# Nanobody design against competence protein ComFB

The target was competence protein ComFB from Paenibacillaceae.

Target sequence: MVRNLMEEIVKQCLDEMMGAQESLKGCDVKTQDDIMAIALNSLPPKYVSSLQGEMFIKAQAQQMKPEVYRELSLAAEKVLNYSRKSEFQQPSE

Starting nanobody (numbered sequentially, as is the target): QVQLVESGGGLVQAGGSLRLSCAASGFTGDPLSSYWYRQAPGKEREWVAAIFSFPDLIEYADSVKGRFTISRDNAKNTVYLQMNSLKPEDTAVYYCYVFYRRGYWGQGTQVTVSA

This is the structural model for those sequences.
């Protein structure tokens, strides 16, 4: 069965971040889903269809985590900053 | 309530160094991330450096790699930008941006690098 292992890696990393980061404590499921969706759309997928493929990707998962944490942080900022446009003048980006 | 105050800007000759500081007040927890941006006259604001608290990941724009160093002192609630080997093209207003539950901008500090 073909599946994207990046979903599993992203979920694990988000759980770790929520346990460690005050800015992310208490995020509800909808907020978590929005953060994960943005991060996954910014990360290369890791499709696998075999146990050998799965073992290969999982063996490299630790090396992928810095990029995953970065994308999750950026995604969290987008989701949690939603009201920023209505409160301040913002720089063009 | 949250305030960010940049300092350490000024006039320096090419090849010189400056250290920028961004002192935060109005919160006591660790920010998720801290950034430096800069904006030169007539140009759009550009990202310079980032530090993410989890997992202590640091990133730089290519134009400043090897010359600039971002760091954070959580006890002082302050983020720093050490700028070495400064070039005239580094001339800009430098802004800090800190994310703690939401993002906050500082007012900026001018850096001018003369040839």
């Amino acid at each position: 069965m073909v599946r994207n292992l990046m979903e599993e890696i992203v979920k694990q990393c988000l759980d770790e971040m929520m346990g460690a980061q005050e800015s992310l404590k208490g995020c509800d499921v909808k907020t978590q889903d929005d953060i994960m969706a943005i991060a996954l759309n910014s990360l290369p997928p890791k499709y696998v269809s075999s146990l050998q493929g799965e073992m290969f990707i999982k063996a490299q998962a630790q090396q992928m985590k810095p990029e995953v944490y970065r994308e999750l942080s950026l995604a969290a900022e987008k989701v949690l900053n939603y009201s920023r446009k209505s409160e301040f003048q913002q720089p063009s980006e | 309530q949250v305030q960010l105050v940049e300092s350490g800007g000024g006039l320096v000759q090419a090849g010189g160094s400056l250290r920028l500081s961004c002192a935060a007040s109005g919160f006591t927890g660790d920010p998720l991330s801290s950034y430096w941006y800069r904006q030169a006259p007539g140009k759009e604001r550009e990202w310079v450096a980032a530090i993410f608290s989890f997992p202590d990941l640091i990133e730089y724009a290519d134009s400043v790699k090897g010359r600039f160093t971002i760091s954070r002192d959580n006890a002082k609630n302050t983020v720093y930008l050490q700028m070495n080997s400064l070039k005239p093209e580094d001339t800009a207003v430098y802004y800090c941006y800190v994310f703690y539950r939401r993002g906050y901008w500082g007012q900026g500090t001018q850096v001018t690098v003369s040839a």

Everything said here about binding, structures and outcomes alike, was computed rather than measured.

## 1. p.Asp30Ser

With p.Asp30Ser in CDR1, the candidate was predicted to bind about as tightly as the parent sequence, which was retained. Both side chains only grazed the target's Gln21, so the negative charge probably contributed little.

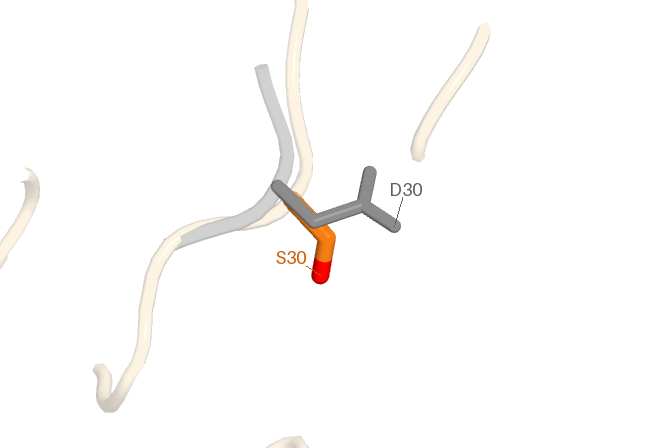
Position 30 in p.Asp30Ser, with the old side chain gray and the new one orange; target residues, blue in these close-ups, are too distant to appear. Only one of the repeated predictions is pictured each time, with dashes for its possible hydrogen bonds; only those that persist from model to model count as bonds in the text.

## 2. p.Phe99Pro

The CDR3 replacement p.Phe99Pro was far inferior by the score. Phe99 had rested against target residues Ser23, Glu77, Leu80 and Asn81, whereas the candidate could not be docked reliably. Proline removes the aromatic ring and constrains the backbone, and either could have mattered.

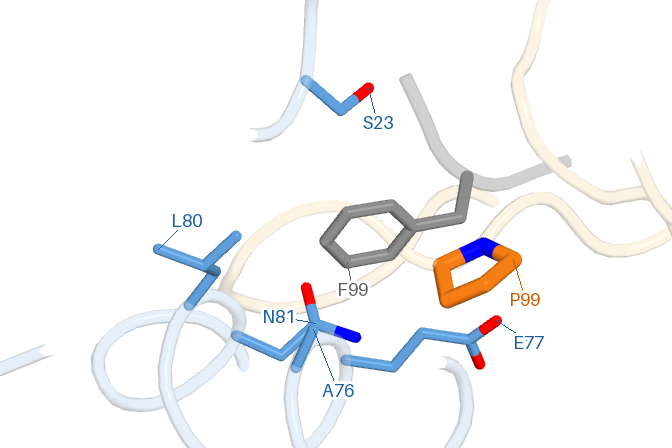
p.Phe99Pro overlaid on the parent pose, near target Ser23, Glu77, Leu80 and Asn81.

## 3. p.Phe99Met

At the same position, p.Phe99Met was predicted to bind much more weakly, again without a trustworthy placement. Methionine is hydrophobic but flexible, which suggested that the patch around the target's Leu80 needed shape as well as nonpolar surface.

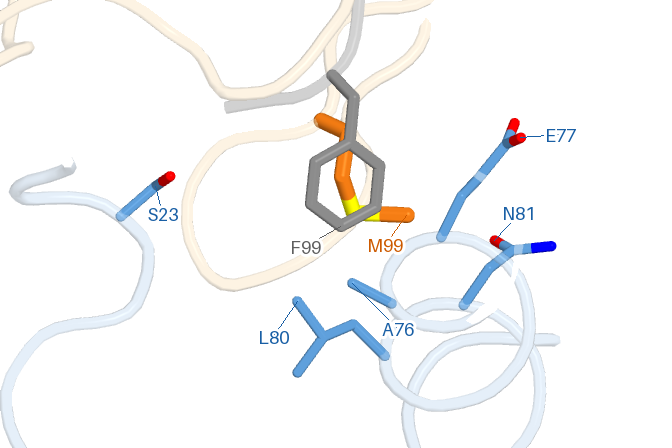
p.Phe99Met beside target Ser23, Glu77, Leu80 and Asn81.

## 4. p.Pro31Lys

Introducing p.Pro31Lys into CDR1 made the candidate far inferior by the score. Pro31 had merely brushed the target's Gln21, yet the lysine version had no dependable binding mode. So light a contact did not explain the loss; the proline may have held the loop in shape.

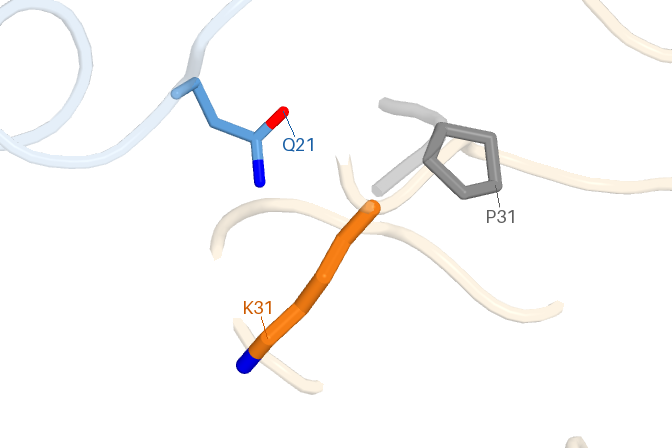
p.Pro31Lys overlaid on the parent pose, near target Gln21.

## 5. p.Gly103Arg

The candidate carrying p.Gly103Arg in CDR3 was predicted to bind more weakly. The glycine backbone had hydrogen-bonded to the target's Asn81, which arginine hardly reached. The binder's Tyr97 switched its hydrogen bond from Asn81 to target Glu77, and binder Arg101 lost its backbone bond to target Ser23. A large side chain apparently displaced the loop.

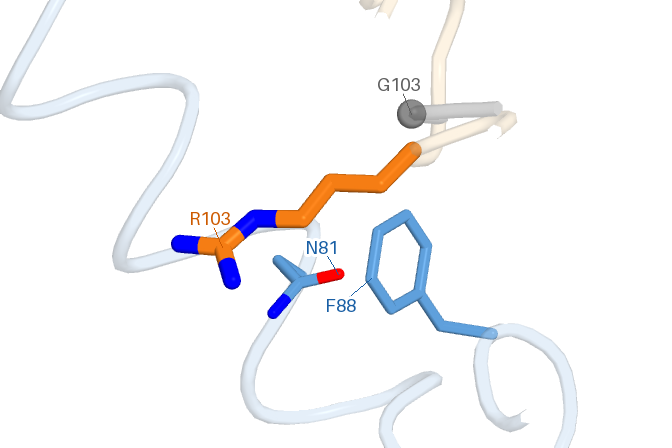
p.Gly103Arg with target Asn81 and Phe88.

## 6. p.Phe54Met

In CDR2, p.Phe54Met was predicted to bind more tightly and became the parent sequence. Methionine kept the ring's contacts with target Glu16, Met17, Gln21 and Tyr69, gave up Ala20, and added a backbone hydrogen bond to Ser73. Binder Pro55 also gained contact with target Pro66, and binder Arg102 with target Arg84. A flexible hydrophobic chain may have let the loop settle better against the helices.

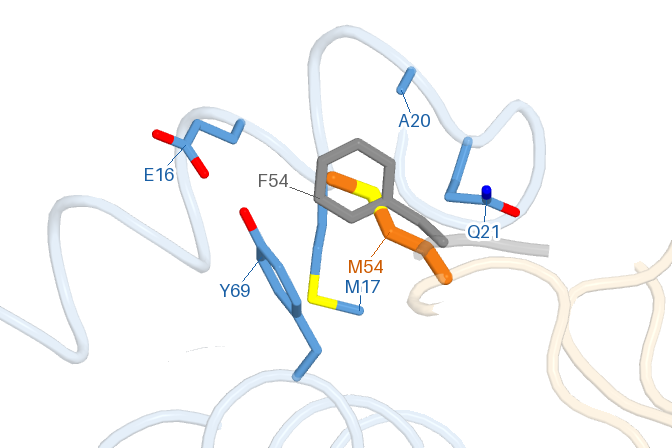
p.Phe54Met among target Glu16, Met17, Ala20, Gln21 and Tyr69.

## 7. p.Ser33Asn

By the score, p.Ser33Asn in CDR1 was inferior. Asparagine preserved serine's hydrogen bond to the target's Glu77, but binder residues Phe52, Phe99 and Tyr100 lost contact with target Ser73, Ser23 and Glu22, respectively. Tyr100 did gain a backbone bond to Ser23, but the extra bulk seemed to disturb the surrounding fit.

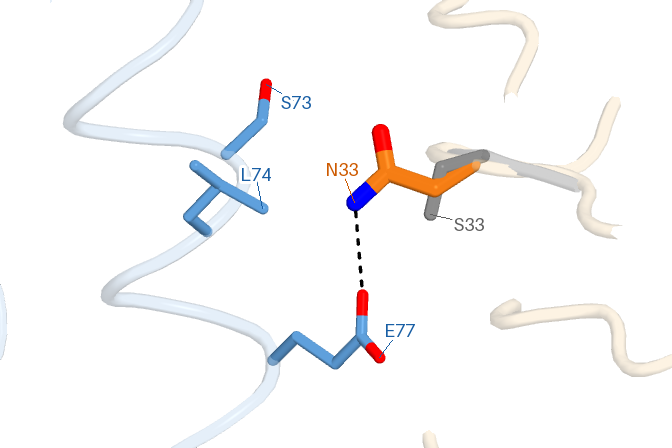
p.Ser33Asn with target Ser73, Leu74 and Glu77.

## 8. p.Leu57Phe

Weaker binding was predicted for the CDR2 replacement p.Leu57Phe. Both residues lay against the target's Arg70, but with phenylalanine present, binder Phe52 lost its own contact there. The binder's Pro55 and Arg102 also parted from target Pro66 and Arg84. Aromatic rings can pair well with arginine, but this one probably crowded its neighbors.

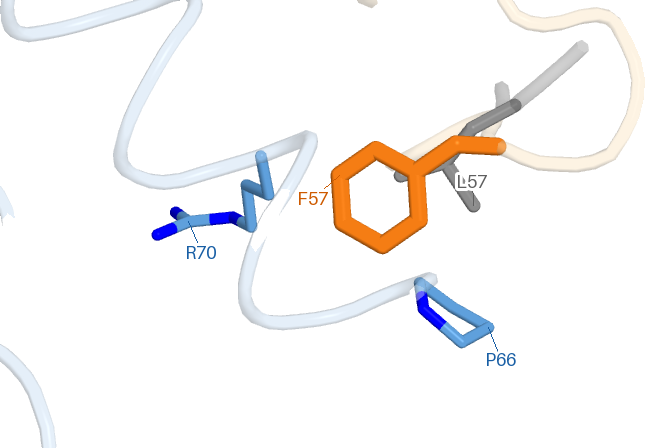
p.Leu57Phe beside target Pro66 and Arg70.

## 9. p.Phe99Tyr

With p.Phe99Tyr, the CDR3 candidate was far inferior by the score and could not be positioned with confidence. Tyrosine adds only a hydroxyl, so the site formed by target Ser23, Glu77, Leu80 and Asn81 may have lacked room or a bonding partner for it.

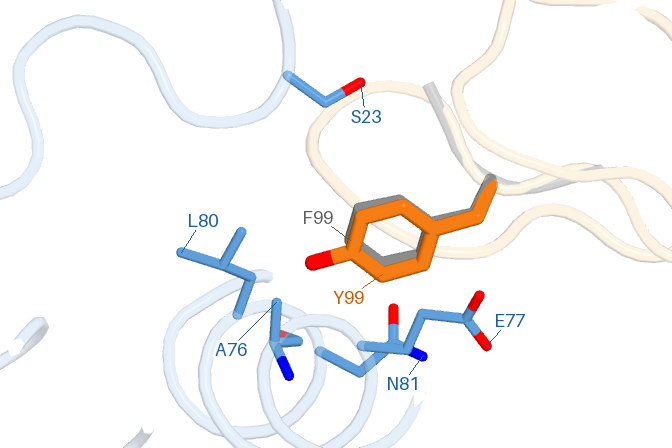
p.Phe99Tyr overlaid on the parent pose, near target Ser23, Glu77, Leu80 and Asn81.

## 10. p.Arg102Lys

The CDR3 replacement p.Arg102Lys was roughly level with the parent sequence by the score and was not adopted. Arginine had leaned on the target's Arg84, while lysine met Ser86 instead. Exchanging one long, positive side chain for another seemed simply to move the contact.

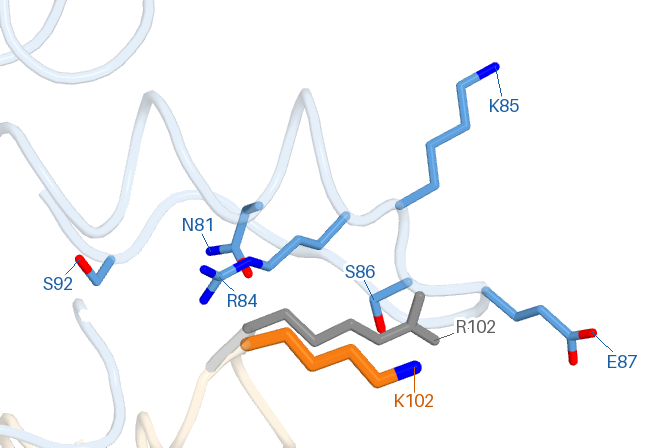
p.Arg102Lys near target Asn81, Arg84, Lys85, Ser86 and Glu87.

## 11. p.Phe99His

Much weaker binding was predicted for p.Phe99His in CDR3. No reliable complex emerged to compare with phenylalanine's contacts around the target's Leu80. Histidine is flat but smaller and more polar. Together with proline, methionine and tyrosine, it pointed to a need for a fully nonpolar ring of phenylalanine's size.

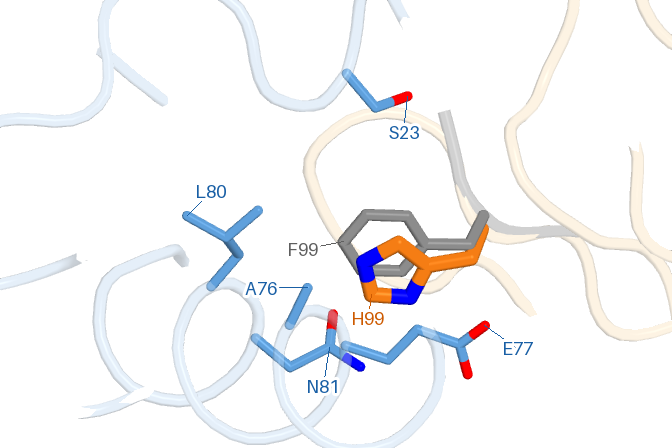
p.Phe99His overlaid on the parent pose, near target Ser23, Glu77, Leu80 and Asn81.

## 12. p.Tyr104Trp

At the end of CDR3, p.Tyr104Trp was superior by the score and was carried forward with Met54. Tyrosine had made no consistent contact, whereas the larger indole reached the target's Gln90. Binder Thr28, Gly29 (through its backbone) and Tyr100 gained hydrogen bonds to target Glu22, while binder Arg102 loosened from target Arg84. The benefit could have come from the added reach, these shifts, or both.

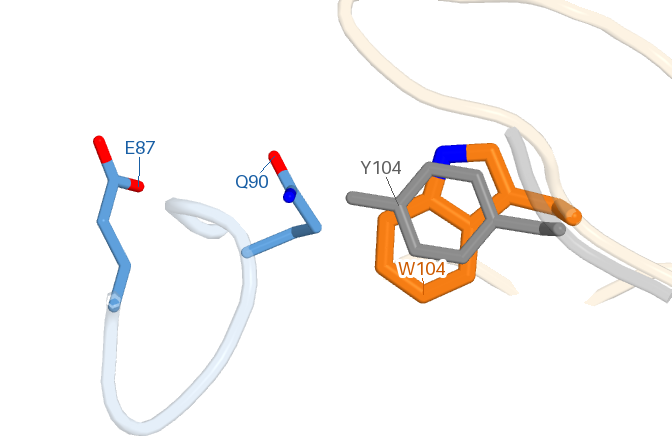
p.Tyr104Trp with target Glu87 and Gln90.

## 13. p.Arg102Tyr

The candidate with p.Arg102Tyr in CDR3 was predicted to bind more tightly, so Tyr102 joined the parent sequence. Arginine had only skimmed target Asn81, Arg84, Lys85 and Gln90; tyrosine sat firmly against Asn81, Arg84, Lys85 and Phe88. A neutral ring plausibly suited this positive patch better than arginine or lysine. The recently gained hydrogen bonds to target Glu22 disappeared, suggesting they were dispensable.

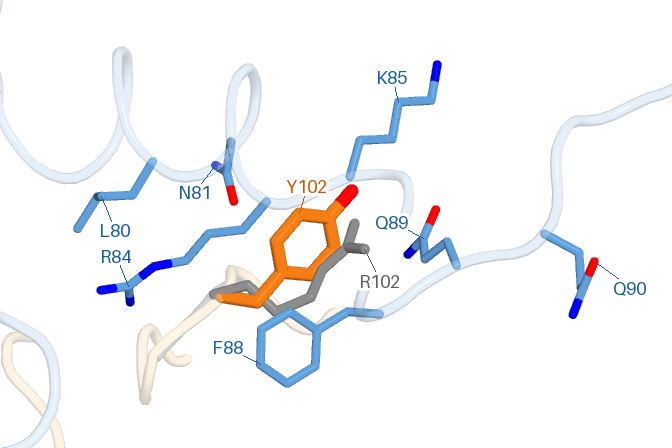
p.Arg102Tyr among target Asn81, Arg84, Lys85 and Phe88.

## 14. p.Ser33Thr

In CDR1, p.Ser33Thr proved far inferior by the score. Threonine kept the hydrogen bond to the target's Glu77 and pressed against that residue too. Farther away, binder Arg101 traded its salt bridge with target Glu87 for one with Glu22 and left target Arg84, losing a backbone bond along with a like-charge approach. As with asparagine, a side chain larger than serine seemed to shift the interface.

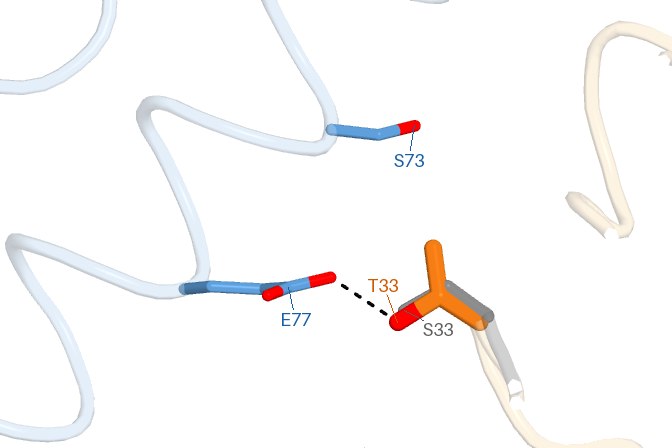
p.Ser33Thr beside target Ser73 and Glu77.

## 15. p.Pro55Gly

The CDR2 replacement p.Pro55Gly was predicted to bind far more weakly. Proline had nestled against target Pro66 and Tyr69, and the glycine candidate found no convincing orientation. Glycine likely cost both a nonpolar contact and the stiffness of the loop.

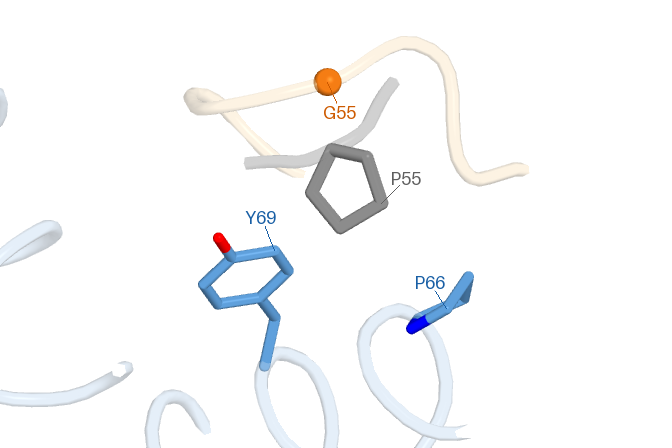
p.Pro55Gly overlaid on the parent pose, near target Pro66 and Tyr69.

## 16. p.Tyr97Glu

By the score, p.Tyr97Glu at the base of CDR3 was greatly inferior. Tyrosine had hydrogen-bonded to the target's Asn81; with glutamate, the placement was too uncertain to interpret. The shorter side chain may have missed Asn81 while bringing a negative charge near target Glu77.

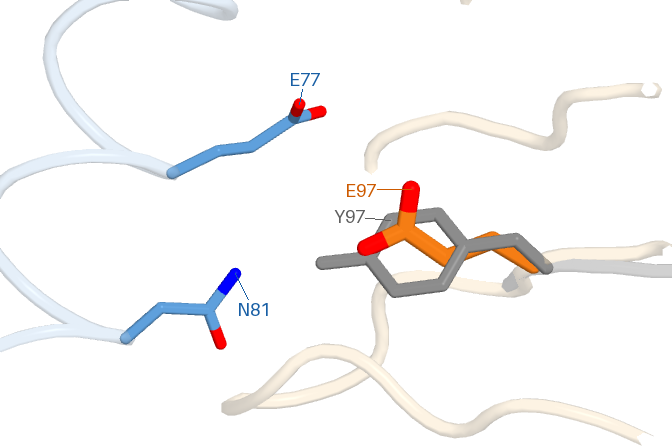
p.Tyr97Glu with target Glu77 and Asn81.

## 17. p.Arg101Asn

With p.Arg101Asn in CDR3, the candidate was predicted to bind more weakly. Asparagine retained the backbone bond to target Arg84 and the contact with Phe88, but lost arginine's salt bridge to Glu87, its contacts with Glu22 and Ser23, and its backbone bond to Ser23. Arginine's reach and charge apparently outweighed any repulsion from Arg84.

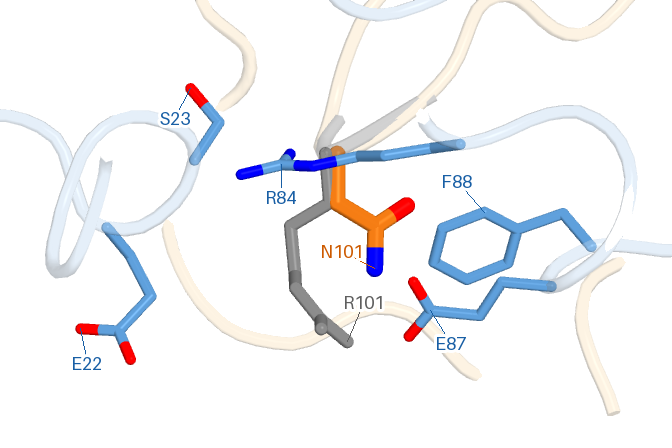
p.Arg101Asn among target Glu22, Ser23, Arg84, Glu87 and Phe88.

## 18. p.Trp104Phe

The CDR3 replacement p.Trp104Phe was far inferior by the score. In this parent sequence, tryptophan lay against the target's Phe88, while phenylalanine held no lasting contact. Binder Arg101 also lost its salt bridge to target Glu87. Like tyrosine before it, a single ring seemed too small to span the gap.

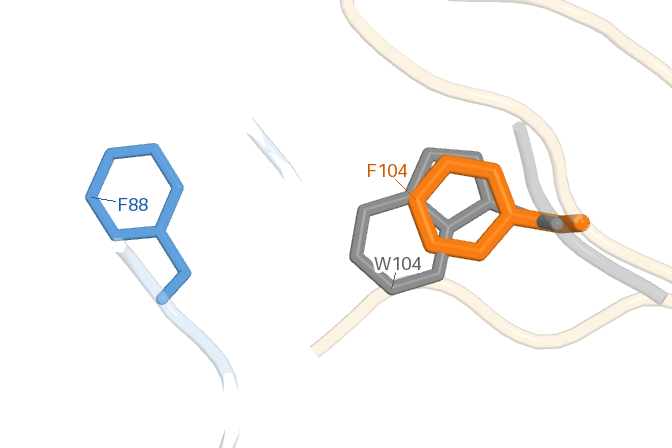
p.Trp104Phe beside target Phe88.

## What the predictions favored

The best design combined p.Phe54Met, p.Tyr104Trp and p.Arg102Tyr. It was far superior to the starting nanobody by the score, and its interface was modelled with confidence.

Final sequence: QVQLVESGGGLVQAGGSLRLSCAASGFTGDPLSSYWYRQAPGKEREWVAAIFSMPDLIEYADSVKGRFTISRDNAKNTVYLQMNSLKPEDTAVYYCYVFYRYGWWGQGTQVTVSA

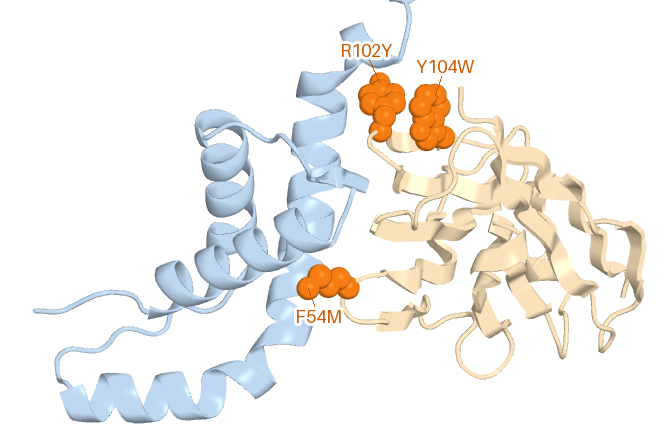
The final complex, with the target pale blue, the binder pale orange and the changed side chains as orange spheres.

At the center, the predictions favored binder Phe99 against target Ser23, Glu77, Leu80 and Asn81. Around it, small Ser33 hydrogen-bonded to target Glu77, as did the untested Tyr35, while Tyr97 and the Gly103 backbone held target Asn81.

In CDR2, they favored flexible, hydrophobic Met54 against target Glu16, Met17 and Tyr69, with rigid Pro55 against Pro66 and Tyr69. Binder Leu57 shared the target's Arg70 with Phe52 and a salt bridge from Glu59, though those two were never varied.

Near the target's C-terminus, they favored long, positive Arg101 reaching target Glu87, neutral, aromatic Tyr102 against target Arg84 and Lys85, and large Trp104 on target Phe88.

In the binder, they argued against replacing Phe99, removing the prolines at 31 or 55, adding bulk at 33, 57 or 103, placing an acid at 97, and shrinking 101 or 104.